How does a protein grip a surface where acidic side chains sit beside greasy leucines and exposed backbone? Charges need partners, hydrocarbon needs cover, and backbone groups need hydrogen bonds to replace lost water. This is the problem posed by a site, mostly strands and loops, on the sulfurtransferase TusA from Alphaproteobacteria.

Target sequence: MADLEVDALGLLCPLPVLRLRKRMAPLPSGATVVLLADDPAAQIDVPHFCAEGGHEFLGVEGHAYSLRKG

Our binder is a 122-residue nanobody, starting from this sequence: EVQLVESGGGVVQPGGSLRLSCAASGFTFSNALLYWYRQAAGIERELIASISGKGYAYYVDSVKGRFTISRDNSENTMYLQMNSLRAEDTGLYYCAALERSYGGGRRGIKYWGQGTLVTVSS

The two are predicted to dock like this:
Amino acid sequence: MADLEVDALGLLCPLPVLRLRKRMAPLPSGATVVLLADDPAAQIDVPHFCAEGGHEFLGVEGHAYSLRKG
Amino acid sequence: EVQLVESGGGVVQPGGSLRLSCAASGFTFSNALLYWYRQAAGIERELIASISGKGYAYYVDSVKGRFTISRDNSENTMYLQMNSLRAEDTGLYYCAALERSYGGGRRGIKYWGQGTLVTVSS
């Protein structure tokens, strides 16, 4: 079970990543986060967000994108 | 009380078709994230398809092009149309639903059905 679940279903680029960034900001390094997103752009946007922010992208299953905060 | 009840499983020959149904009650269905999983003998349960409240579908590669997930919010029912069935599709098929928390930092609650058996054999 992830430390934070961010529900961005129904939102389109750039909103899922913006919500993700805002919601995970207070978490400590090493926290696990799941983003729920059905925007097709999330497949590109979430790994890119992780690379830019120094987070570890853990993968995607269905509409759930997993990461570890750097 | 939340219930997810699968039906439509059975025995079919390779190349055949089946349509699975998942009847849901006891939670807000219309915006839930819905899933089909399957479990073959000796293997961990695997996600095979999911569909969001807006109708965006995801499929794993092994079923893409052969299976179609759909939902009918007026009937609180999700479906899986399975075409061009293969022996490796044999297994227990489970529906699952993620009831959304409606934001606010709370996590959704995932519910599971009990499964319906699909056997593809000659």
């Amino acid at each position: 079970m992830a430390d934070l679940e961010v529900d961005a279903l129904g939102l389109l680029c750039p909103l899922p990543v913006l919500r993700l960034r805002k919601r995970m900001a207070p978490l400590p390094s090493g926290a696990t986060v799941v983003l729920l997103a059905d925007d097709p752009a999330a497949q590109i946007d979430v790994p890119h967000f992780c690379a830019e922010g120094g987070h570890e992208f853990l993968g995607v299953e269905g509409h759930a994108y997993s990461l570890r905060k750097g | 009380e939340v219930q997810l009840v699968e039906s439509g499983g059975g025995v079919v020959q390779p190349g055949g078709s089946l349509r699975l149904s998942c009847a849901a009650s006891g939670f807000t269905f219309s915006n839930a994230l819905l899933y089909w999983y399957r479990q073959a003998a000796g293997i961990e349960r695997e996600l095979i398809a999911s569909i969001s409240g807006k109708g965006y579908a995801y499929y794993v590669d092994s079923v893409k092009g052969r299976f179609t997930i759909s939902r009918d919010n007026s009937e609180n029912t999700m479906y899986l149309q399975m075409n061009s069935l293969r022996a490796e599709d044999t297994g227990l098929y489970y529906c699952a639903a993620l009831e959304r928390s409606y934001g606010g930092g709370r996590r959704g609650i995932k519910y599971w059905g009990q499964g319906t058996l699909v056997t593809v054999s000659s």

Every structure and outcome here is computed, and none has been confirmed by experiment. Numbering runs sequentially along each chain, with no antibody scheme, and CDR1 to CDR3 are the nanobody's binding loops. Each variant is built on and compared with the template, the best design so far. Residues belong to the binder unless marked as the target's.

## Variant 1: G105M

Q: Gly105 in CDR3 only grazes target Arg23. Is G105M predicted to outperform the starting template?

A: No, predicted binding is on par, and the template stays. Met105 rests against target Arg23, but the added contact apparently brings no net benefit.

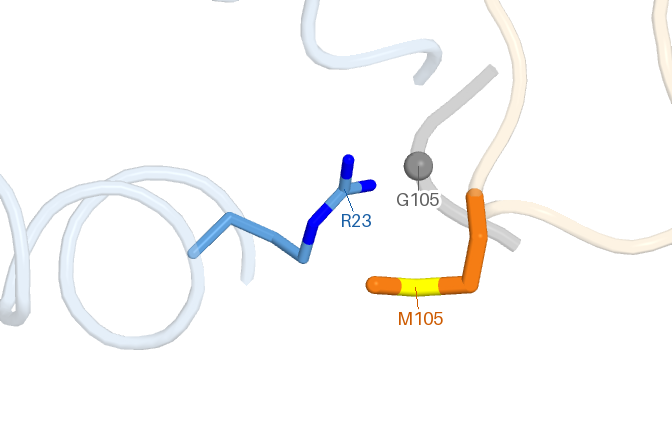
G105M beside target Arg23, with the old side chain gray, the new one orange and target residues blue. Throughout, dashed lines are the polar contacts of just the one model drawn; only those that persist from model to model count as bonds in the text.

## Variant 2: A57R+Y58H

Q: In CDR2, Ala57 has no steady partner, while Tyr58 lies against target Gly62. Should we expect A57R+Y58H to bind more or less avidly?

A: Far less avidly, by prediction. No reliable bound structure emerges, so we cannot tell whether the smaller ring or the added charge is responsible.

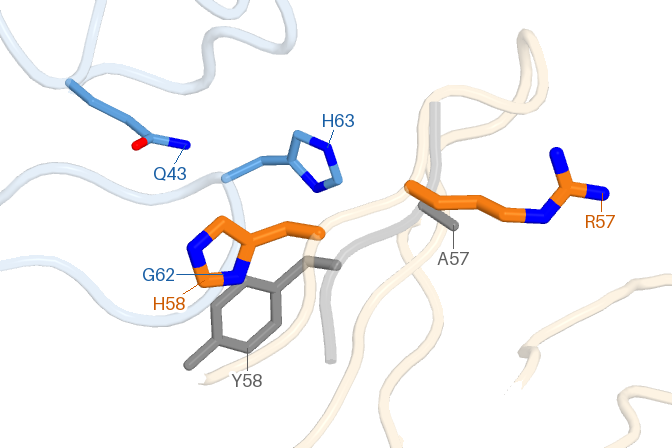
A57R+Y58H with target Gln43, Gly62 and His63.

## Variant 3: S101L+G105F

Q: In CDR3, Ser101 makes no lasting contact and Gly105 brushes target Arg23. Would S101L+G105F bind less well than the template?

A: Yes, it is predicted to bind less well, and its placement is uncertain. Two bulky hydrophobic groups may disturb the loop's shape, though either edit could be the cause.

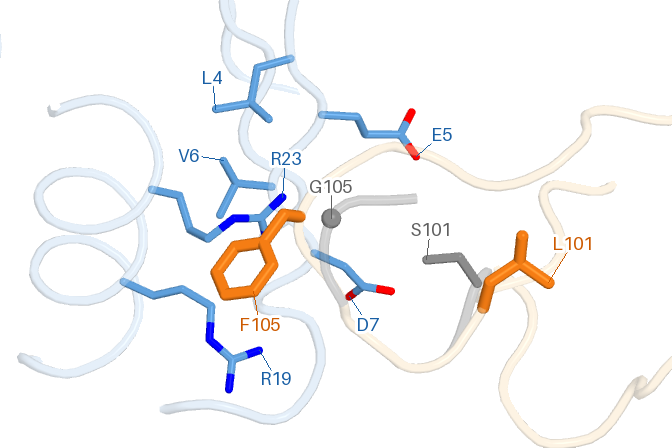
S101L+G105F laid onto the template's pose, near target Glu5, Asp7, Arg19 and Arg23.

## Variant 4: Y58R+R100K

Q: Tyr58 covers target Gly62. Arg100 in CDR3 forms a salt bridge with target Asp7, and both leans on target Leu9 and hydrogen-bonds to its backbone. Is Y58R+R100K predicted to bind more strongly?

A: No, predicted binding is far weaker, with no dependable pose. The pair removes an aromatic ring at 58 and arginine's broad, flat tip at 100, and either loss could matter.

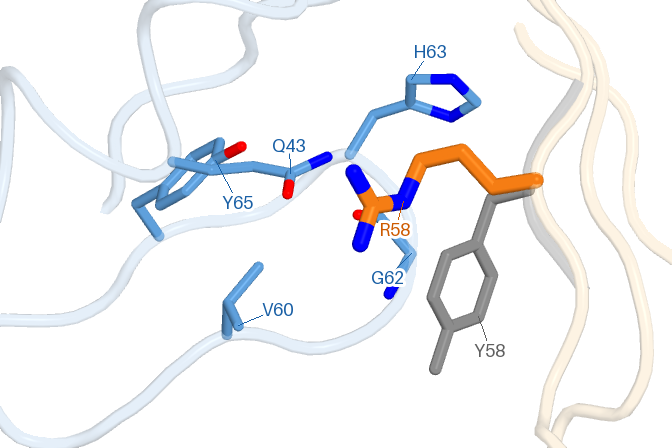
Y58R laid onto the template's pose, near target Gly62, His63 and Tyr65.

## Variant 5: L98M+R107M

Q: In CDR3, Leu98 just reaches target Leu36, while Arg107 lies along target Met1 and hydrogen-bonds to the backbone of target Ala2 and Asp3. Up, down or flat: where does L98M+R107M send binding?

A: Sharply down in the prediction, leaving the contacts uncertain. A methionine side chain cannot donate arginine's hydrogen bonds, a plausible cost that we cannot separate from the edit at 98.

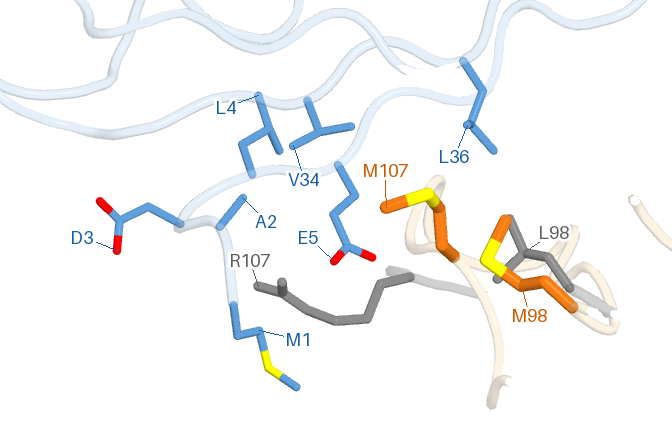
L98M+R107M with target Met1, Ala2, Asp3 and Leu36.

## Variant 6: Y56I

Q: Tyr56 in CDR2 sits against target Asp38, and its backbone hydrogen-bonds to target His63. Is it fair to say that Y56I outperforms the template?

A: Yes, it is predicted to bind better, and it becomes the template. Ile56 keeps both interactions, so the contacts do not explain the gain. Perhaps its beta-branched side chain, which favors extended backbone, steadies the hydrogen bond.

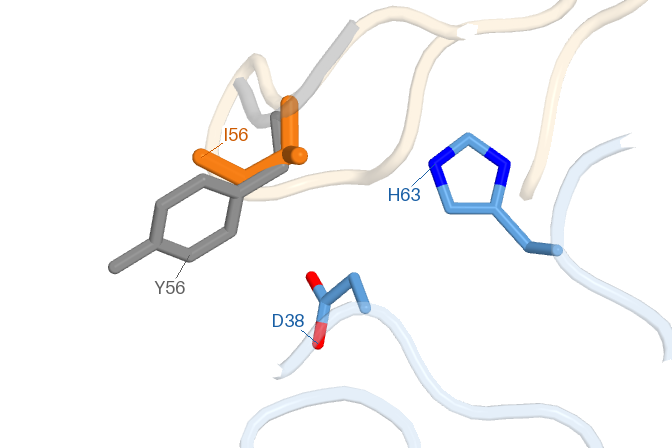
Y56I with target Asp38 and His63.

## Variant 7: L98I+R100Y

Q: Leu98 skims target Leu36, and Arg100 engages target Asp7 and Leu9. Does L98I+R100Y bind less or more avidly than the new template?

A: Much less avidly, as computed, and without a trustworthy pose. Tyrosine has no positive charge to offer target Asp7, which is a likely cost, although L98I may contribute.

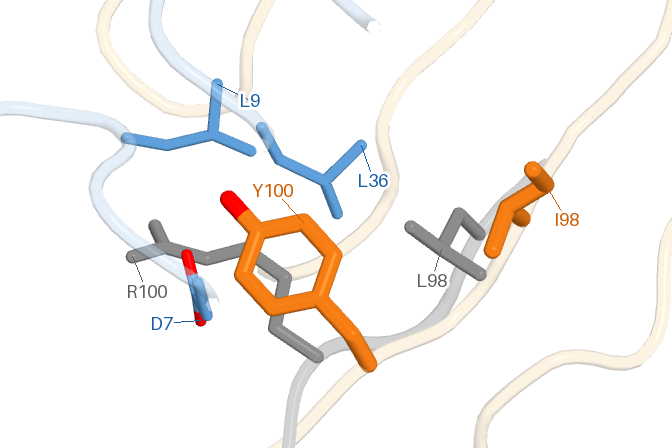
L98I+R100Y with target Asp7, Leu9 and Leu36.

## Variant 8: A57P+Y58W

Q: Ala57 now grazes target His63, and Tyr58 still rests on target Gly62. Would A57P+Y58W bind less well?

A: No, it is predicted to bind far better, and both edits enter the template. Pro57 and Trp58 keep the same partners. Glycine leaves its backbone exposed, so tryptophan's broad ring may cover it more fully, while proline may stiffen the loop. This pair alone cannot assign the credit.

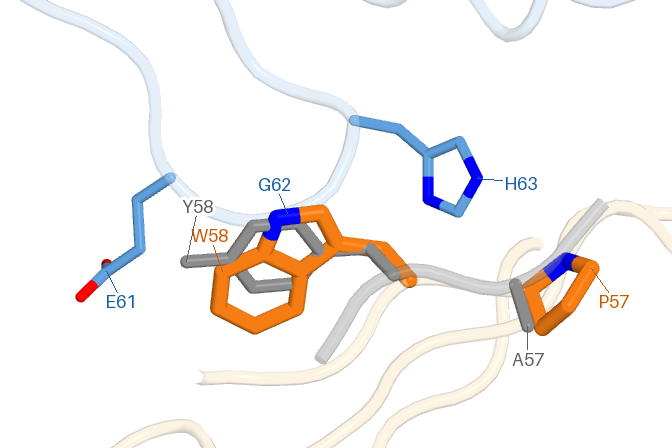
A57P+Y58W with target Glu61, Gly62 and His63.

## Variant 9: P57E+G105F

Q: Pro57 lightly touches target His63, and the backbone of Gly105 now hydrogen-bonds to target Arg23. Is P57E+G105F predicted to bind more strongly?

A: Yes, predicted binding is stronger, and this becomes the template. Glu57 and Phe105 only brush those same partners, while the backbone of Gly104 bonds to target Arg23. Such light side-chain contacts leave the gain unexplained, and neither edit is isolated.

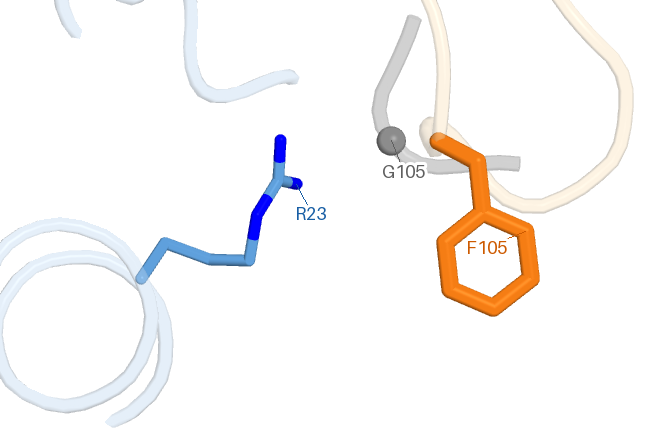
G105F beside target Arg23.

## Variant 10: W58S

Q: Trp58 lies over target Gly62. Does W58S move binding up, move it down or leave it flat?

A: Down, by prediction. Ser58 still meets target Gly62, but Gly104 loses its hydrogen bond to target Arg23. Serine probably covers too little surface, and the loss in another loop suggests a shift in how the binder sits.

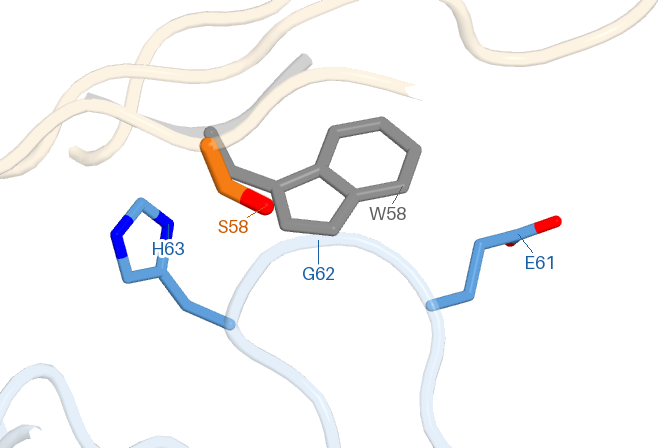
W58S with target Glu61, Gly62 and His63.

## Variant 11: I56E+G108T

Q: Ile56 touches target Asp38 and bonds through its backbone to target His63. In CDR3, the backbone of Gly108 bonds to target Glu5. Can we say that I56E+G108T outperforms the template?

A: No, its computed binding is far worse. Glu56 keeps the old contacts and adds target Pro40, while Thr108 touches and hydrogen-bonds to target Glu5. Lys54 trades packing against target Gly10 for a salt bridge with target Asp38, and Arg107 loses its bond to target Ala2 and its packing against target Glu5. Repulsion between Glu56 and target Asp38, or crowding by threonine, may outweigh the new contacts.

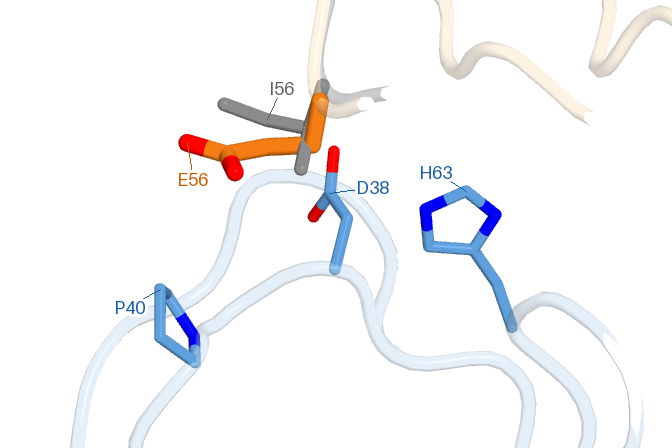
I56E with target Asp38, Pro40 and His63.

## Variant 12: K54R+W58Y

Q: Lys54 in CDR2 lies against target Gly10 and hydrogen-bonds to its backbone, while Trp58 covers target Gly62. Is K54R+W58Y the more or the less avid binder?

A: The less avid, as modelled. Arg54 still touches target Gly10 but exchanges the hydrogen bond for packing and a salt bridge with target Asp38. Tyr58 stays on target Gly62. The new bridge apparently fails to offset the lost bond, the smaller ring or both.

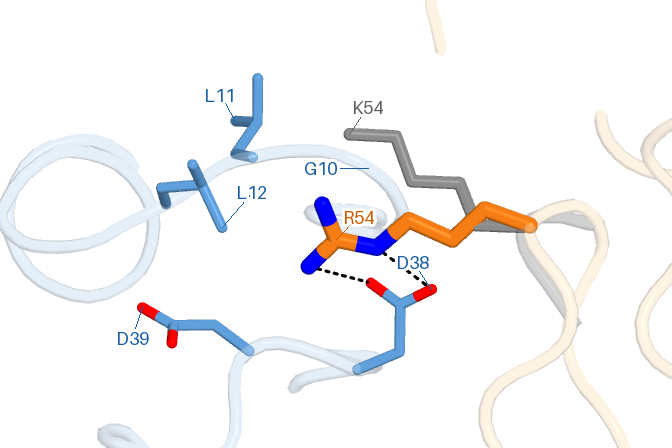
K54R with target Gly10, Leu11, Leu12, Asp38 and Asp39.

## Variant 13: W58Q

Q: Glutamine puts a flexible amide where Trp58 meets target Gly62. Would W58Q bind less well than the template?

A: Yes, far less well in the prediction. Gln58 touches target Gly62 and His63, and Ser52 also reaches that histidine, but Gly104 loses its bond to target Arg23. Extra touches seem a poor substitute for a rigid aromatic face, though they do not explain why glutamine costs more than serine.

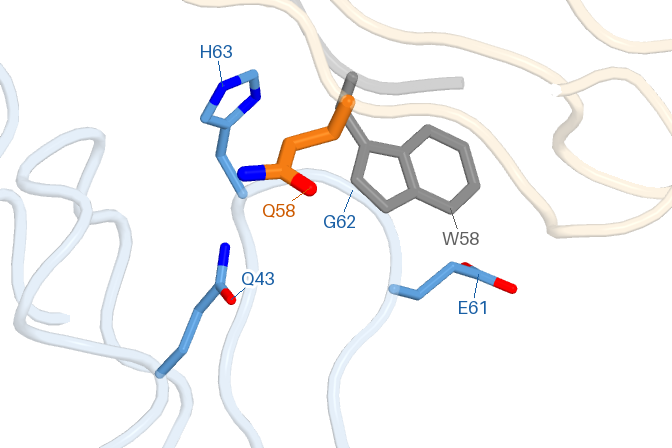
W58Q with target Gln43, Glu61, Gly62 and His63.

## Variant 14: W58Y

Q: Now tyrosine alone replaces Trp58 over target Gly62. Is W58Y predicted to bind more strongly?

A: No, predicted binding is weaker, although Tyr58 keeps the contact. This isolates tryptophan's advantage, plausibly its larger ring. It also shows that W58Y could account for the decline in variant 12, leaving the effect of K54R unsettled.

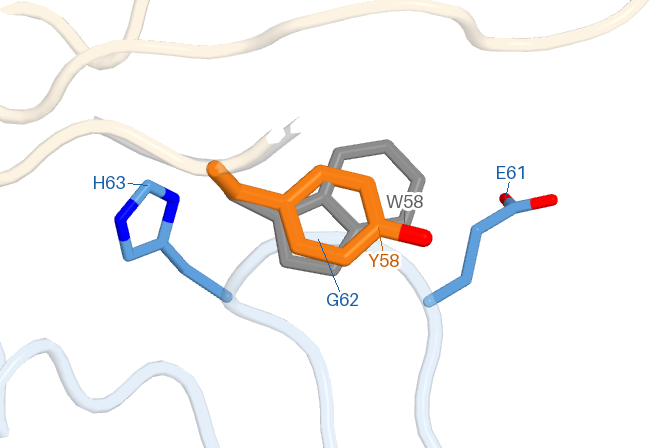
W58Y with target Glu61, Gly62 and His63.

## Variant 15: W58R+G108L

Q: Trp58 rests on target Gly62, and the backbone of Gly108 bonds to target Glu5. Up, down or flat for W58R+G108L?

A: Predicted binding goes steeply down, and no convincing complex forms. Losing the ring probably hurts, as in the single edits at 58, and leucine may not fit where glycine does.

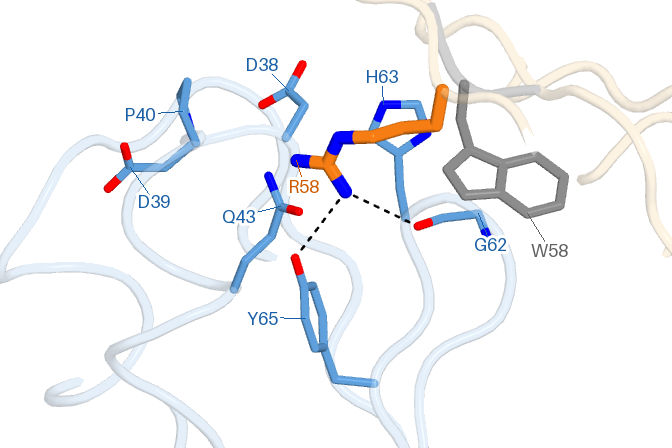
W58R with target Asp38, Gln43, Gly62 and His63.

## Variant 16: L33S

Q: Leu33 in CDR1 nestles against target Leu9 and His63. Would you say that L33S outperforms the template?

A: No, it falls far short in predicted binding, and its pose is unreliable. Small, polar serine presumably cannot supply the hydrophobic packing that links these two target loops.

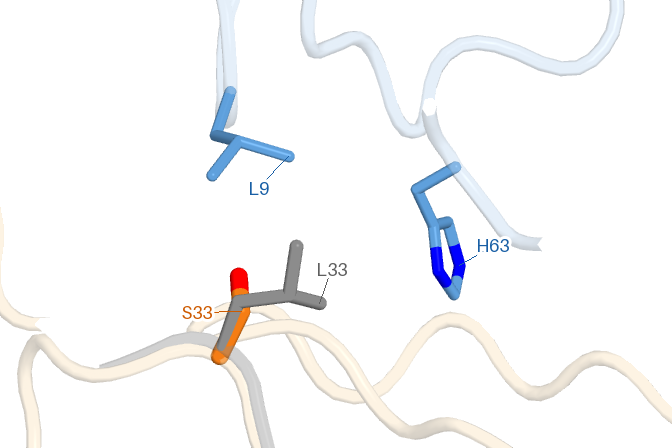
L33S laid onto the template's pose, with target Leu9 and His63.

## Variant 17: I56V+R100K

Q: Ile56 contacts target Asp38 and His63, and Arg100 holds target Asp7 and Leu9. Does I56V+R100K bind more or less avidly?

A: Far less avidly, by computation. Val56 retains its contacts. Lys100 keeps the salt bridge and the hydrogen bond but no longer packs against target Leu9. This suggests that arginine supplies shape as well as charge, although the shorter valine may share the blame.

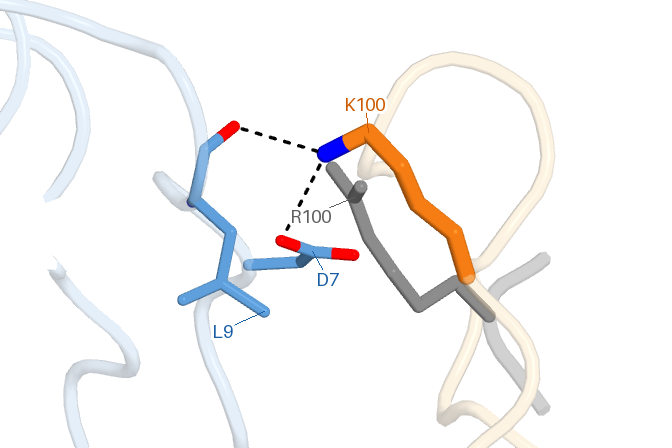
R100K with target Asp7 and Leu9.

## Variant 18: G108D

Q: Gly108 uses its backbone to hydrogen-bond to target Glu5. Would G108D bind less well?

A: Yes, it is expected to bind much less well. Asp108 finds no steady partner, and the bond from Gly104 to target Arg23 disappears. The carboxylate may be repelled by target Glu5. Since the threonine and leucine variants also fare badly, albeit with companion edits, there may simply be little room for a side chain.

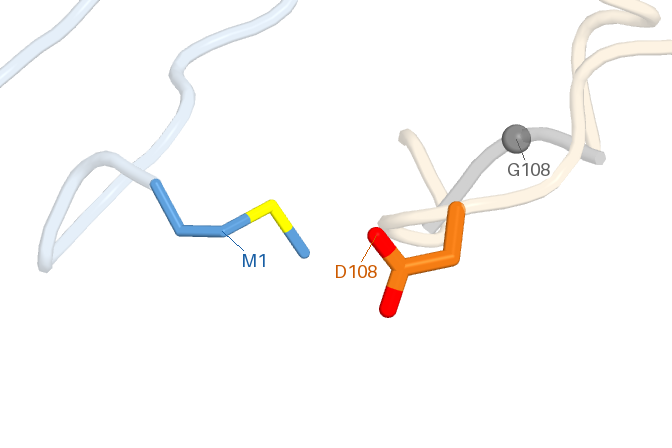
G108D near target Met1, with the template laid onto the variant's pose.

## Variant 19: S50Q+F105W

Q: Ser50 in CDR2 hydrogen-bonds to target His63, and Phe105 grazes target Arg23. Is S50Q+F105W predicted to bind more strongly?

A: No, predicted binding is far weaker, with no secure placement. Glutamine may be too long to reproduce serine's bond, or tryptophan too bulky for the loop, and the pair cannot tell us which.

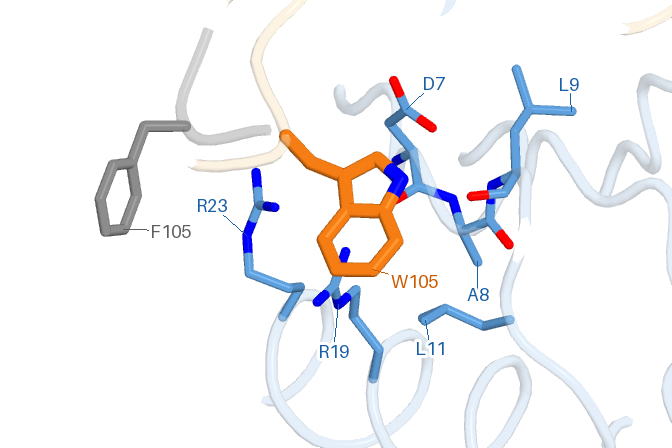
F105W laid onto the template's pose, near target Asp7, Leu9, Arg19 and Arg23.

## What this target wants

The best design is variant 9, which carries Y56I+A57E+Y58W+G105F relative to the start. It is predicted to bind far better than the starting design, and its interface is modelled with confidence.

Final sequence: EVQLVESGGGVVQPGGSLRLSCAASGFTFSNALLYWYRQAAGIERELIASISGKGIEWYVDSVKGRFTISRDNSENTMYLQMNSLRAEDTGLYYCAALERSYGGFRRGIKYWGQGTLVTVSS

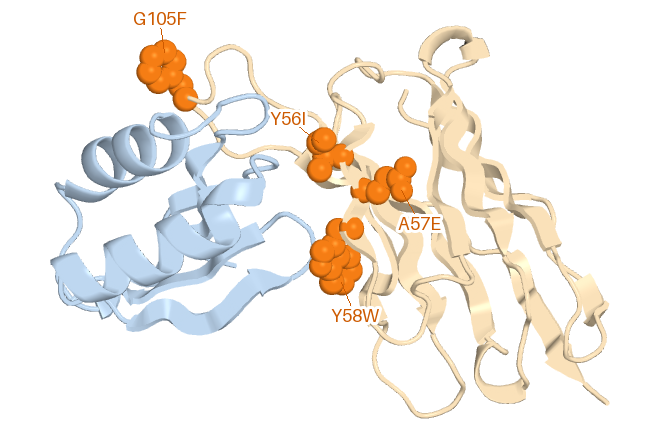
The final complex, with the target pale blue, the binder pale orange and the side chains that differ from the start as orange spheres.

The predictions favor well-fitted hydrophobic side chains at three positions, each supported by a single edit. At 58, over target Gly62, broad aromatic tryptophan beats tyrosine, serine and glutamine. At 56, beside target Asp38, branched isoleucine beats tyrosine. At 33, against target Leu9 and His63, leucine far outdoes serine. They also favor glycine at 108, whose backbone bonds to target Glu5.

Paired edits suggest, less firmly, keeping Arg100 for target Asp7 and Leu9, Arg107 for the target's N-terminus, and small Ser50 for target His63. The preferences at 54, 57 and 105 remain unresolved. Leu47 and Ser52, which meet target Glu61 and Asp38 respectively, are untested.

The predictions argue against shrinking the ring at 58, making 33 small and polar, or adding a side chain at 108, and probably against an acid at 56. They also caution against judging a design by its new contacts: here a variant can gain a salt bridge and still rank lower, while another keeps the same partners and improves.